# Mutating an antibody Fv against a phage-related protein

Our target is a phage-related protein from Pseudomonadota: MKKISAHFFKTDSGNQPVKEWLLMLGDPDKKIIGQDIKSIEFGWPRDYQPPTLVKNLHGKVNEVRSNISDGRIARVLFAVIDQKMVLLHGFVKKSQKTPKADLDLAKSRLRDYERG

Our starting Fv, with heavy (H:) and light (L:) chains each numbered sequentially, is: VH: DVQLQESGPSLVKPSQTLSLTCSVTGDSISSDFWSWIRKFPGNRLEYMGFVNFDGYTYYNPSLKSRISITRDTSKNQYYLDLNSVTTEDTATYYCANGELDYWGQGTLVTVSA VL: DIVLTQSPATLSVTPGNSVSLSCRASQSVINHLHWYQQKSHESPRLLIKYATTLESGIPSRFSGSGSGTDFTLSINSVETEDFGMYFCQQNRIKLFTFGGGTKLEIK

Folding the sequences together gives this model.
């Protein structure tokens, strides 16, 4: 049984940035990220596989780290609110550290979500 | 780049506690998993456990009653304590990050009377 | 526990020839299978991550293939610096486990 359910964050204008980002990726990469998100849905907060899948960045903001094609790492920033895994921001970077700008965007979207 | 360095005694008597320190530079230990691994004589590698970014620990079930992994984020260090050692605990001990792509150089610990 | 069985235990090769090392998992690890090299008195060195991805700084003569339960590390045109121990490792499922290793030695 799922422990939490993935939901796409929606902007005030109705856009779903993580959904749109996922659609720009190739099918194999989308499948990998989807399987990793599903592992978190079923295993949250500690039983997702692999255990290295999630990194906590700041407060409630967490990161899914998916190893996708061509040695790239896809990052999906999320928070768990009321048993919802809210997908806040997605990007691909080669760097090991999450850029401040990407973290700040996720934090801002989390504040917007909690306000609404 | 992340660098890890083990430190501690090279000789421990049976029944005592083996205590090691891993010093980490180039990353904060509060943001990732941090692991202990050992290699026995005869080249067998054994994963011992990790400490996560939220302080959660996971231990190899074969060691669960004897092992403790702790951290000190202000020193950027994490630690291994292995209680009640026997000669079968003689091994080279490594610290490593969660992805196991950065390893310390290893420290040989001999358990001998 | 996921058991990783490596074969052969020892592989003797003349430099310049190519070799393949096998790792079989007792249950699927998908692509969460990684390859390490360890020379005497050194720590393990990551070669291939996620079954097929060459780690930065590793020579292109190394390559990995496979998924699920059957994995292969290939070394094209072995060089003298390549001799040593090779281990596979899975991190799909706690407890993380290592294979028993393959010793690559000069023929």
């Amino acid at each position: 049984m799922k422990k939490i359910s993935a939901h796409f964050f929606k902007t005030d204008s109705g856009n779903q940035p993580v959904k749109e980002w996922l659609l720009m990726l190739g099918d194999p990469d989308k499948k990998i990220i989807g399987q990793d998100i599903k592992s978190i849905e079923f295993g949250w907060p500690r039983d997702y596989q692999p255990p290295t899948l999630v990194k906590n960045l700041h407060g409630k903001v967490n990161e899914v780290r998916s190893n996708i094609s061509d040695g790239r790492i896809a990052r999906v920033l999320f928070a768990v609110i009321d048993q919802k895994m809210v997908l806040l921001h997605g990007f691909v970077k080669k760097s090991q550290k999450t850029p401040k700008a990407d973290l700040d965007l996720a934090k801002s979207r989390l504040r917007d979500y909690e306000r609404g | 780049d992340v660098q890890l360095q083990e430190s501690g005694p090279s000789l421990v008597k049976p029944s005592q506690t083996l205590s090691l320190t891993c010093s980490v530079t180039g990353d904060s230990i509060s943001s990732d998993f941090w692991s202990w691994i050992r290699k026995f004589p005869g080249n067998r590698l054994e994963y011992m456990g990790f400490v996560n970014f939220d302080g959660y620990t996971y231990y190899n079930p074969s060691l669960k009653s004897r092992i403790s992994i702790t951290r000190d984020t202000s020193k950027n260090q994490y630690y291994l304590d292995l209680n009640s050692v026997t000669t079968e605990d003689t091994a080279t001990y490594y610290c490593a990050n969660g992805e196991l792509d950065y390893w310390g150089q290893g420290t040989l610990v001999t358990v001998s009377a | 526990d996921i058991v990783l069985t490596q074969s052969p235990a020892t592989l003797s090769v003349t430099p310049g020839n190519s070799v393949s090392l096998s790792c079989r998992a007792s249950q699927s690890v998908i692509n969460h299978l990684h390859w390490y090299q360890q020379k005497s008195h050194e720590s393990p060195r990551l070669l291939i991550k996620y079954a097929t991805t060459l780690e930065s700084g590793i020579p292109s003569r190394f390559s990995g293939s496979g998924s699920g339960t059957d994995f292969t590390l290939s070394i094209n045109s072995v060089e003298t610096e390549d001799f040593g121990m090779y281990f596979c490792q899975q991190n799909r499922i706690k407890l993380f486990t290592f294979g028993g290793g393959t010793k690559l030695e000069i023929k």

Every structure and binding verdict here comes from computation, not experiment.

## L:p.Tyr50Phe

We begin by removing the hydroxyl from L:Tyr50 in CDR-L2. We cannot say what it touches, because the starting design has no reliable placement on the target. The calculation disfavors the mutant. It cannot be placed either, so no contacts explain the result, and the start remains our working design.

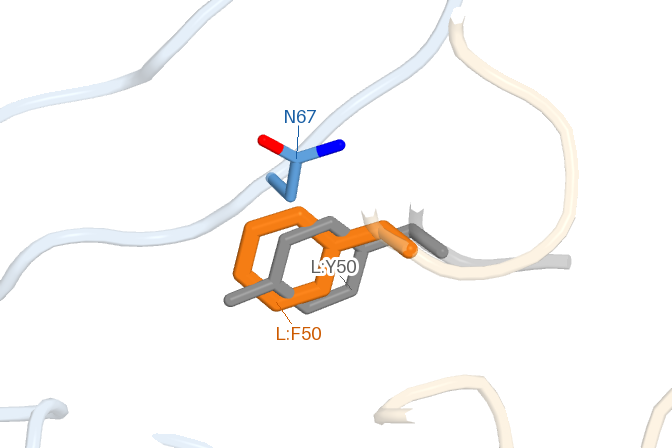
L:p.Tyr50Phe near target Asn67, with the old side chain gray, the new one orange and the target blue. Dashes in these pictures mark polar contacts in a single prediction; the text follows the consensus of the predictions, so the two can differ.

## H:p.Phe33His

Next, H:Phe33 in CDR-H1, whose contacts are equally unknown, becomes histidine. This mutant is predicted to bind far better, and we keep it. A credible complex now appears, with H:His33 resting against the target's Thr52 and hydrogen-bonding to the backbone of its Pro51. A smaller, polar ring plausibly fits more easily beside that backbone.

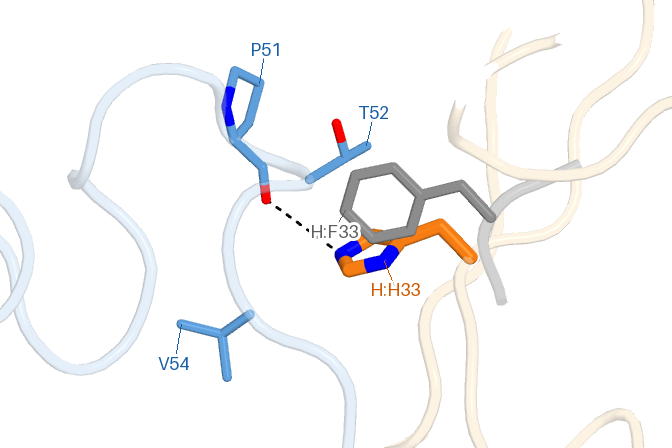
H:p.Phe33His with target Pro51, Thr52 and Val54.

## H:p.Phe53Trp

In CDR-H2, H:Phe53 lies across a target strand at Val54, Lys55 and Asn56. We enlarge it to tryptophan. The predicted effect is about neutral, and phenylalanine stays. Tryptophan covers the same residues, while a backbone hydrogen bond between H:Ser31 and target Asn56 disappears. The larger ring seems to offer no net gain.

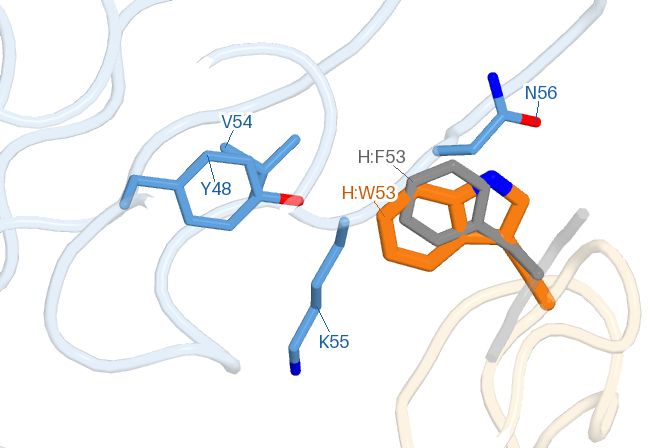
H:p.Phe53Trp with target Tyr48, Val54, Lys55 and Asn56.

## L:p.Phe96Tyr

L:Phe96 in CDR-L3 sits against the target's loop residues Pro51 and Thr52. What happens when we add a hydroxyl? The modelled interaction gets weaker, so we drop the mutation. Tyrosine holds Pro51 but loses Thr52, and the H:Ser31 backbone bond goes too, although H:His33 gains packing on Pro51 and H:Glu99 on Thr52. Perhaps this spot accommodates an extra polar group poorly.

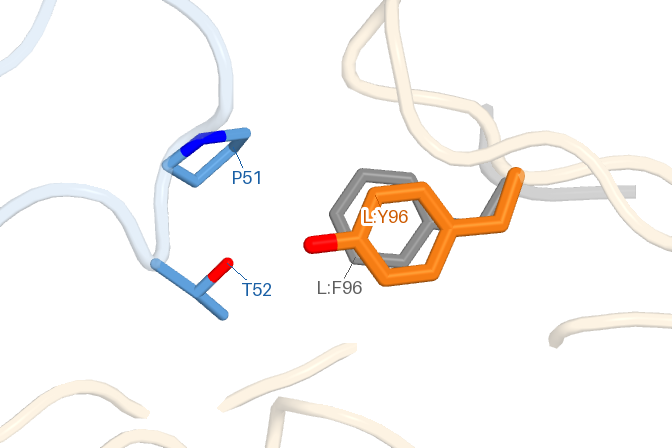
L:p.Phe96Tyr with target Pro51 and Thr52.

## L:p.His32Tyr/L:p.Phe96Tyr

Now we pair that mutation with tyrosine in place of L:His32, a CDR-L1 residue touching target Pro50. The pair is predicted to be harmful, and neither is adopted. L:Tyr32 keeps Pro50 and adds a hydrogen bond to Asp36 on a target helix, but L:Tyr96 again loses Thr52, and the H:Ser31 bond is again missing. I suspect L:Tyr96, since it is disfavored alone.

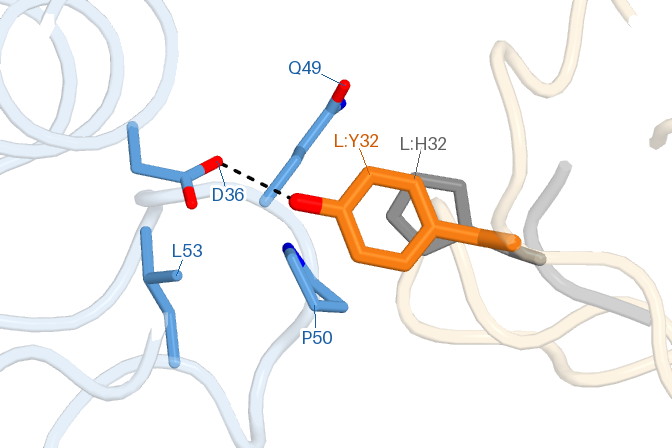
L:p.His32Tyr with target Asp36, Gln49 and Pro50.

## L:p.Arg92Leu

L:Arg92 in CDR-L3 only grazes the target's Gln49, Pro50 and Pro51. We make it leucine. The predicted effect is positive, and this becomes the working design. Leucine settles against Gln49. Elsewhere, H:Glu99 gains a salt bridge to target Lys55, while L:Thr53 leaves target Gly71. A compact nonpolar side chain probably suits this proline-rich loop better than a long, charged one.

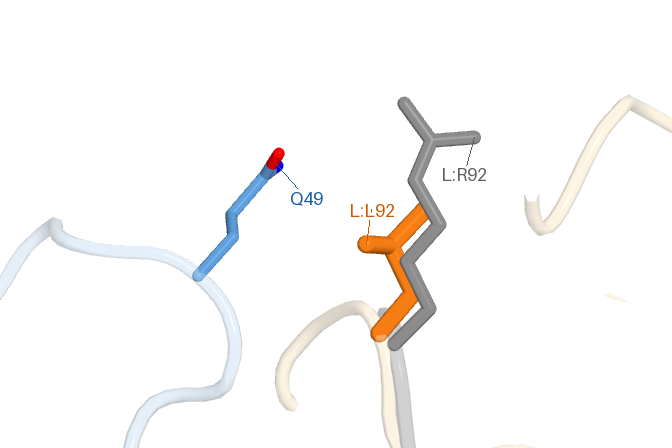
L:p.Arg92Leu beside target Gln49.

## H:p.Ser31Thr/H:p.Gly98Arg

Here threonine replaces H:Ser31, the backbone partner of target Asn56, and arginine replaces H:Gly98, which brushes target Thr52 from CDR-H3. The calculation strongly disfavors this mutant, and we discard it. No dependable complex remains. Arginine may be too bulky for a glycine's place, but we cannot separate the two mutations.

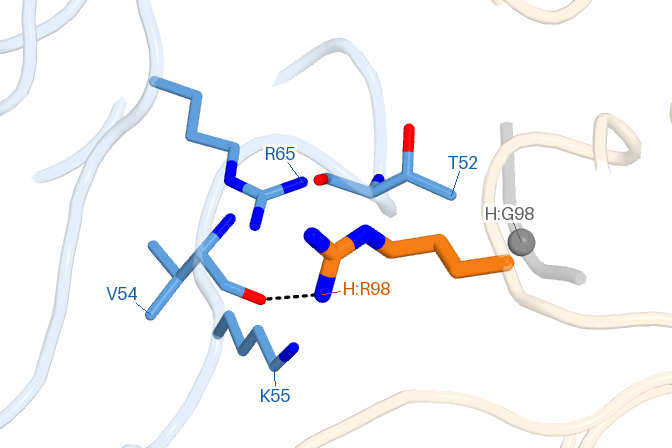
H:p.Gly98Arg with target Thr52, Val54, Lys55 and Arg65.

## H:p.Phe53Lys/L:p.Asn91Tyr

We change H:Phe53, on the target strand, to lysine. Alongside it, L:Asn91 in CDR-L3, in faint contact with target Pro50 and Pro51, becomes tyrosine. The modelled interaction gets much weaker, so the working design stands. Again the placement is uncertain. A positive charge near target Lys55, or crowding at the prolines, could be responsible.

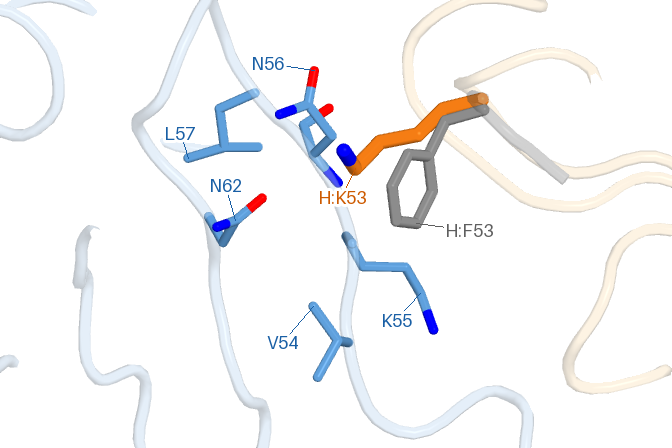
H:p.Phe53Lys, overlaid on the earlier design's pose, with target Val54, Lys55 and Asn56.

## L:p.His32Tyr/L:p.Ile93Val

We return to L:His32, against target Pro50, and again try tyrosine. This time we also shorten L:Ile93 in CDR-L3, which just reaches target Gln49, to valine. The mutant is predicted to bind better, and we carry both forward.

L:Tyr32 spans Gln49 and Pro50, while valine only skims Pro51. L:Lys94 gains a salt bridge to target Asp47, and L:Phe96 lets go of Thr52. Broader ring packing and the new charge pair may explain the gain, though neither mutation is tested alone.

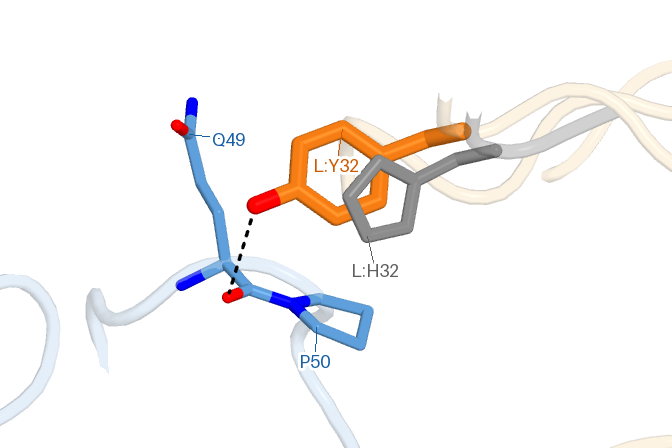
L:p.His32Tyr with target Gln49 and Pro50.

## L:p.Tyr50Asn/L:p.Phe96Tyr

L:Tyr50 now leans on the target's strand residue Asn67, and L:Phe96 on its Pro51. They become asparagine and tyrosine, respectively. The predicted effect is negative, and we keep neither. L:Asn50 hardly reaches Asn67, while L:Tyr96 retains Pro51. The H:Ser31 bond is lost, as is the contact of L:Tyr32 with target Gln49. Removing a ring may cost useful packing, but notice that L:Tyr96 is present again.

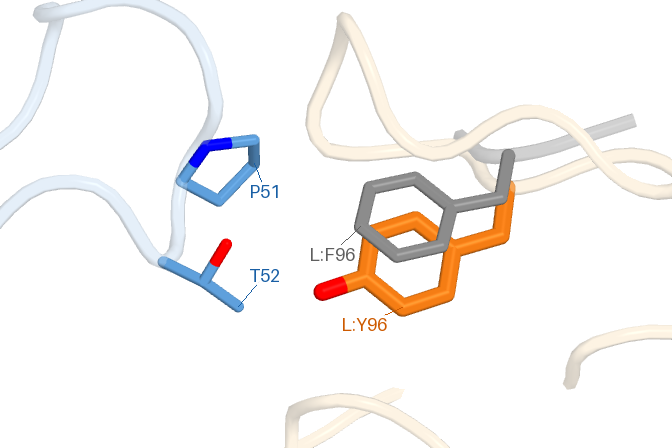
L:p.Phe96Tyr beside target Pro51 and Thr52.

## H:p.Asp32Glu

H:Asp32 in CDR-H1 lies against target Lys55 and forms a salt bridge with it. Glutamate extends the same charge by one carbon. This mutant is predicted to bind worse, so aspartate stays. Both interactions with Lys55 survive, and the only loss is in the other chain, between L:Tyr32 and target Gln49. The local contacts do not explain this one.

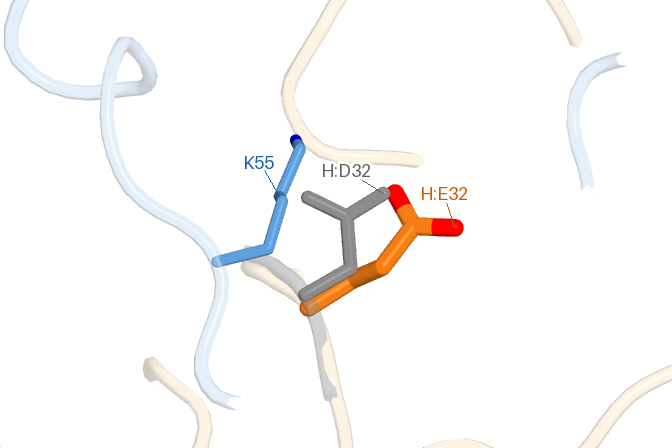
H:p.Asp32Glu beside target Lys55.

## H:p.His33Phe

H:His33 currently rests on target Thr52. Suppose we restore the original phenylalanine. The calculation disfavors the reversal, and we leave it behind. Yet phenylalanine touches both Pro51 and Thr52, H:Glu99 gains Thr52 and a salt bridge to target Arg65, and L:Tyr50 hydrogen-bonds to target Asn67. Against that, L:Tyr32 loses Gln49 and L:Lys94 loses Pro51. The larger ring may shift the light chain's fit on the target loop, so added contacts need not mean a better prediction.

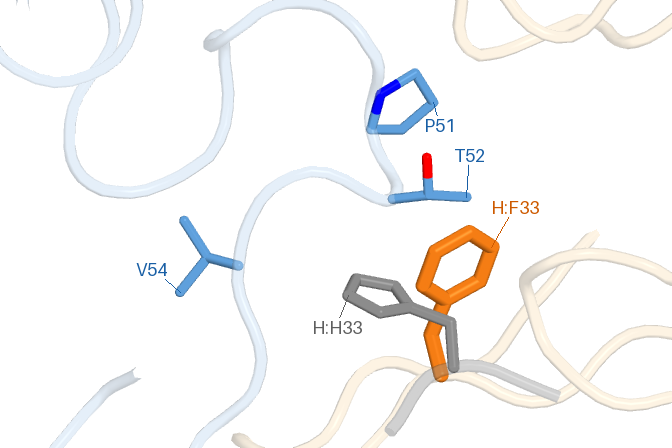
H:p.His33Phe with target Pro51, Thr52 and Val54.

## H:p.His33Leu/H:p.Asp101Glu

We now swap that same histidine on target Thr52 for leucine, and lengthen H:Asp101 in CDR-H3, which scarcely meets target Gln96, to glutamate. The modelled interaction gets stronger, and both enter the working design.

Leucine sits against Pro51, and glutamate hydrogen-bonds to Gln96. H:Phe50 also meets Pro51, the H:Gly26 backbone bonds to target Lys97, and L:Lys94 bonds to the backbone of target Arg46. Nonpolar packing and longer reach may both contribute. L:Tyr32 loses Gln49 here too, so that contact appears dispensable.

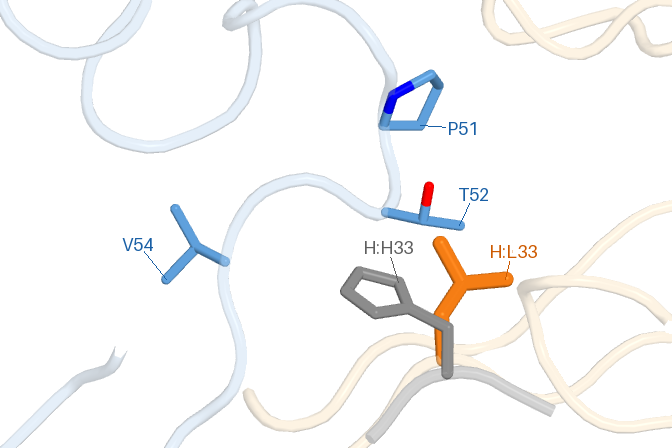
H:p.His33Leu with target Pro51, Thr52 and Val54.

## H:p.Phe53Val/H:p.Gly98Asp

H:Phe53, still covering target Val54 through Asn56, becomes valine, and H:Gly98, at the edge of target Thr52, becomes aspartate. The pair is predicted to be very harmful, and we reject it. The model no longer offers a trustworthy complex. Valine may cover too little of the strand, or aspartate may lack room.

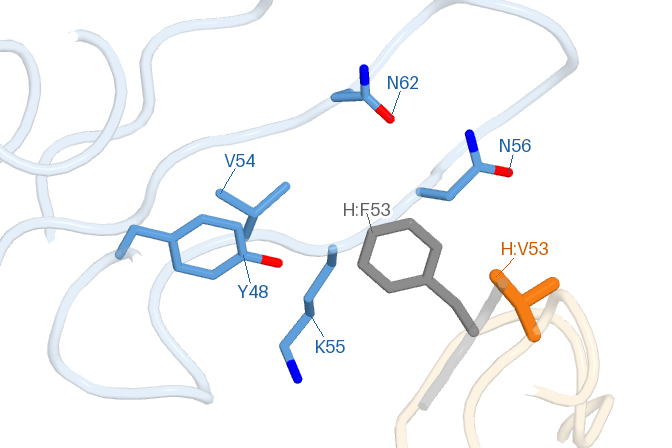
H:p.Phe53Val, overlaid on the earlier design's pose, with target Val54, Lys55 and Asn56.

## H:p.Asp32Gln/H:p.Phe53His

We neutralize H:Asp32, which touches target Lys55, with glutamine, and replace H:Phe53 on the same strand with histidine. The mutant is predicted to bind worse, and the working design is unchanged. Glutamine stays against Lys55, but histidine keeps only Asn56, and H:Gly26 loses its bond to target Lys97. Reduced strand coverage is a likely cause, although the missing charge may matter too.

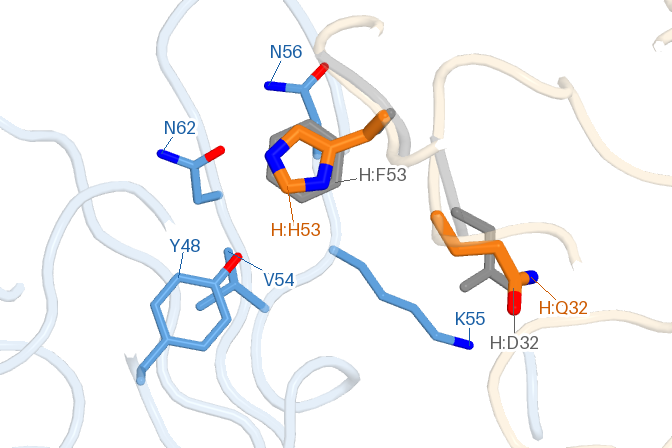
H:p.Asp32Gln/H:p.Phe53His with target Val54, Lys55 and Asn56.

## What this target wants from a binder

Our best design carries H:p.Phe33Leu/H:p.Asp101Glu/L:p.His32Tyr/L:p.Arg92Leu/L:p.Ile93Val. It has a confidently modelled interface and is predicted to bind far better than the start.

Its sequence is: VH: DVQLQESGPSLVKPSQTLSLTCSVTGDSISSDLWSWIRKFPGNRLEYMGFVNFDGYTYYNPSLKSRISITRDTSKNQYYLDLNSVTTEDTATYYCANGELEYWGQGTLVTVSA VL: DIVLTQSPATLSVTPGNSVSLSCRASQSVINYLHWYQQKSHESPRLLIKYATTLESGIPSRFSGSGSGTDFTLSINSVETEDFGMYFCQQNLVKLFTFGGGTKLEIK

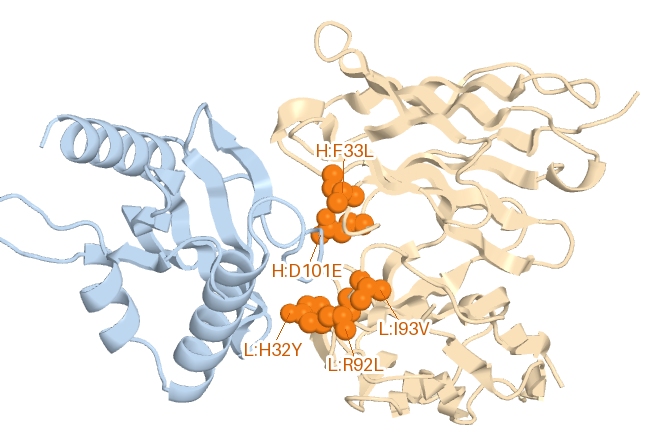
The final complex, with the target pale blue, the binder pale orange and side chains that differ from the start as orange spheres.

The predictions favor nonpolar and aromatic cover for the target's Gln49–Pro51 loop: L:Leu92 on Gln49, L:Tyr32 on Pro50, and H:Leu33, H:Phe50 and L:Phe96 around Pro51. At H:33 they prefer something smaller than phenylalanine, either histidine or, alongside H:Glu101, leucine. On the target's strands they favor large rings, with phenylalanine or tryptophan at H:53 across Val54–Asn56, and L:Tyr50 at Asn67.

Polar partners complete the modelled interface. H:Asp54 pairs with target Arg46 and L:Lys94 with Asp47, H:Glu101 reaches Gln96, and the short H:Asp32 sits by Lys55. The backbones of H:Ser31 and H:Gly26 bond to target Asn56 and Lys97.

The calculations argue against tyrosine at L:96 and glutamate at H:32. They also caution against smaller or charged residues at H:53 and charged replacements for H:Gly98, though that evidence comes only from paired mutations.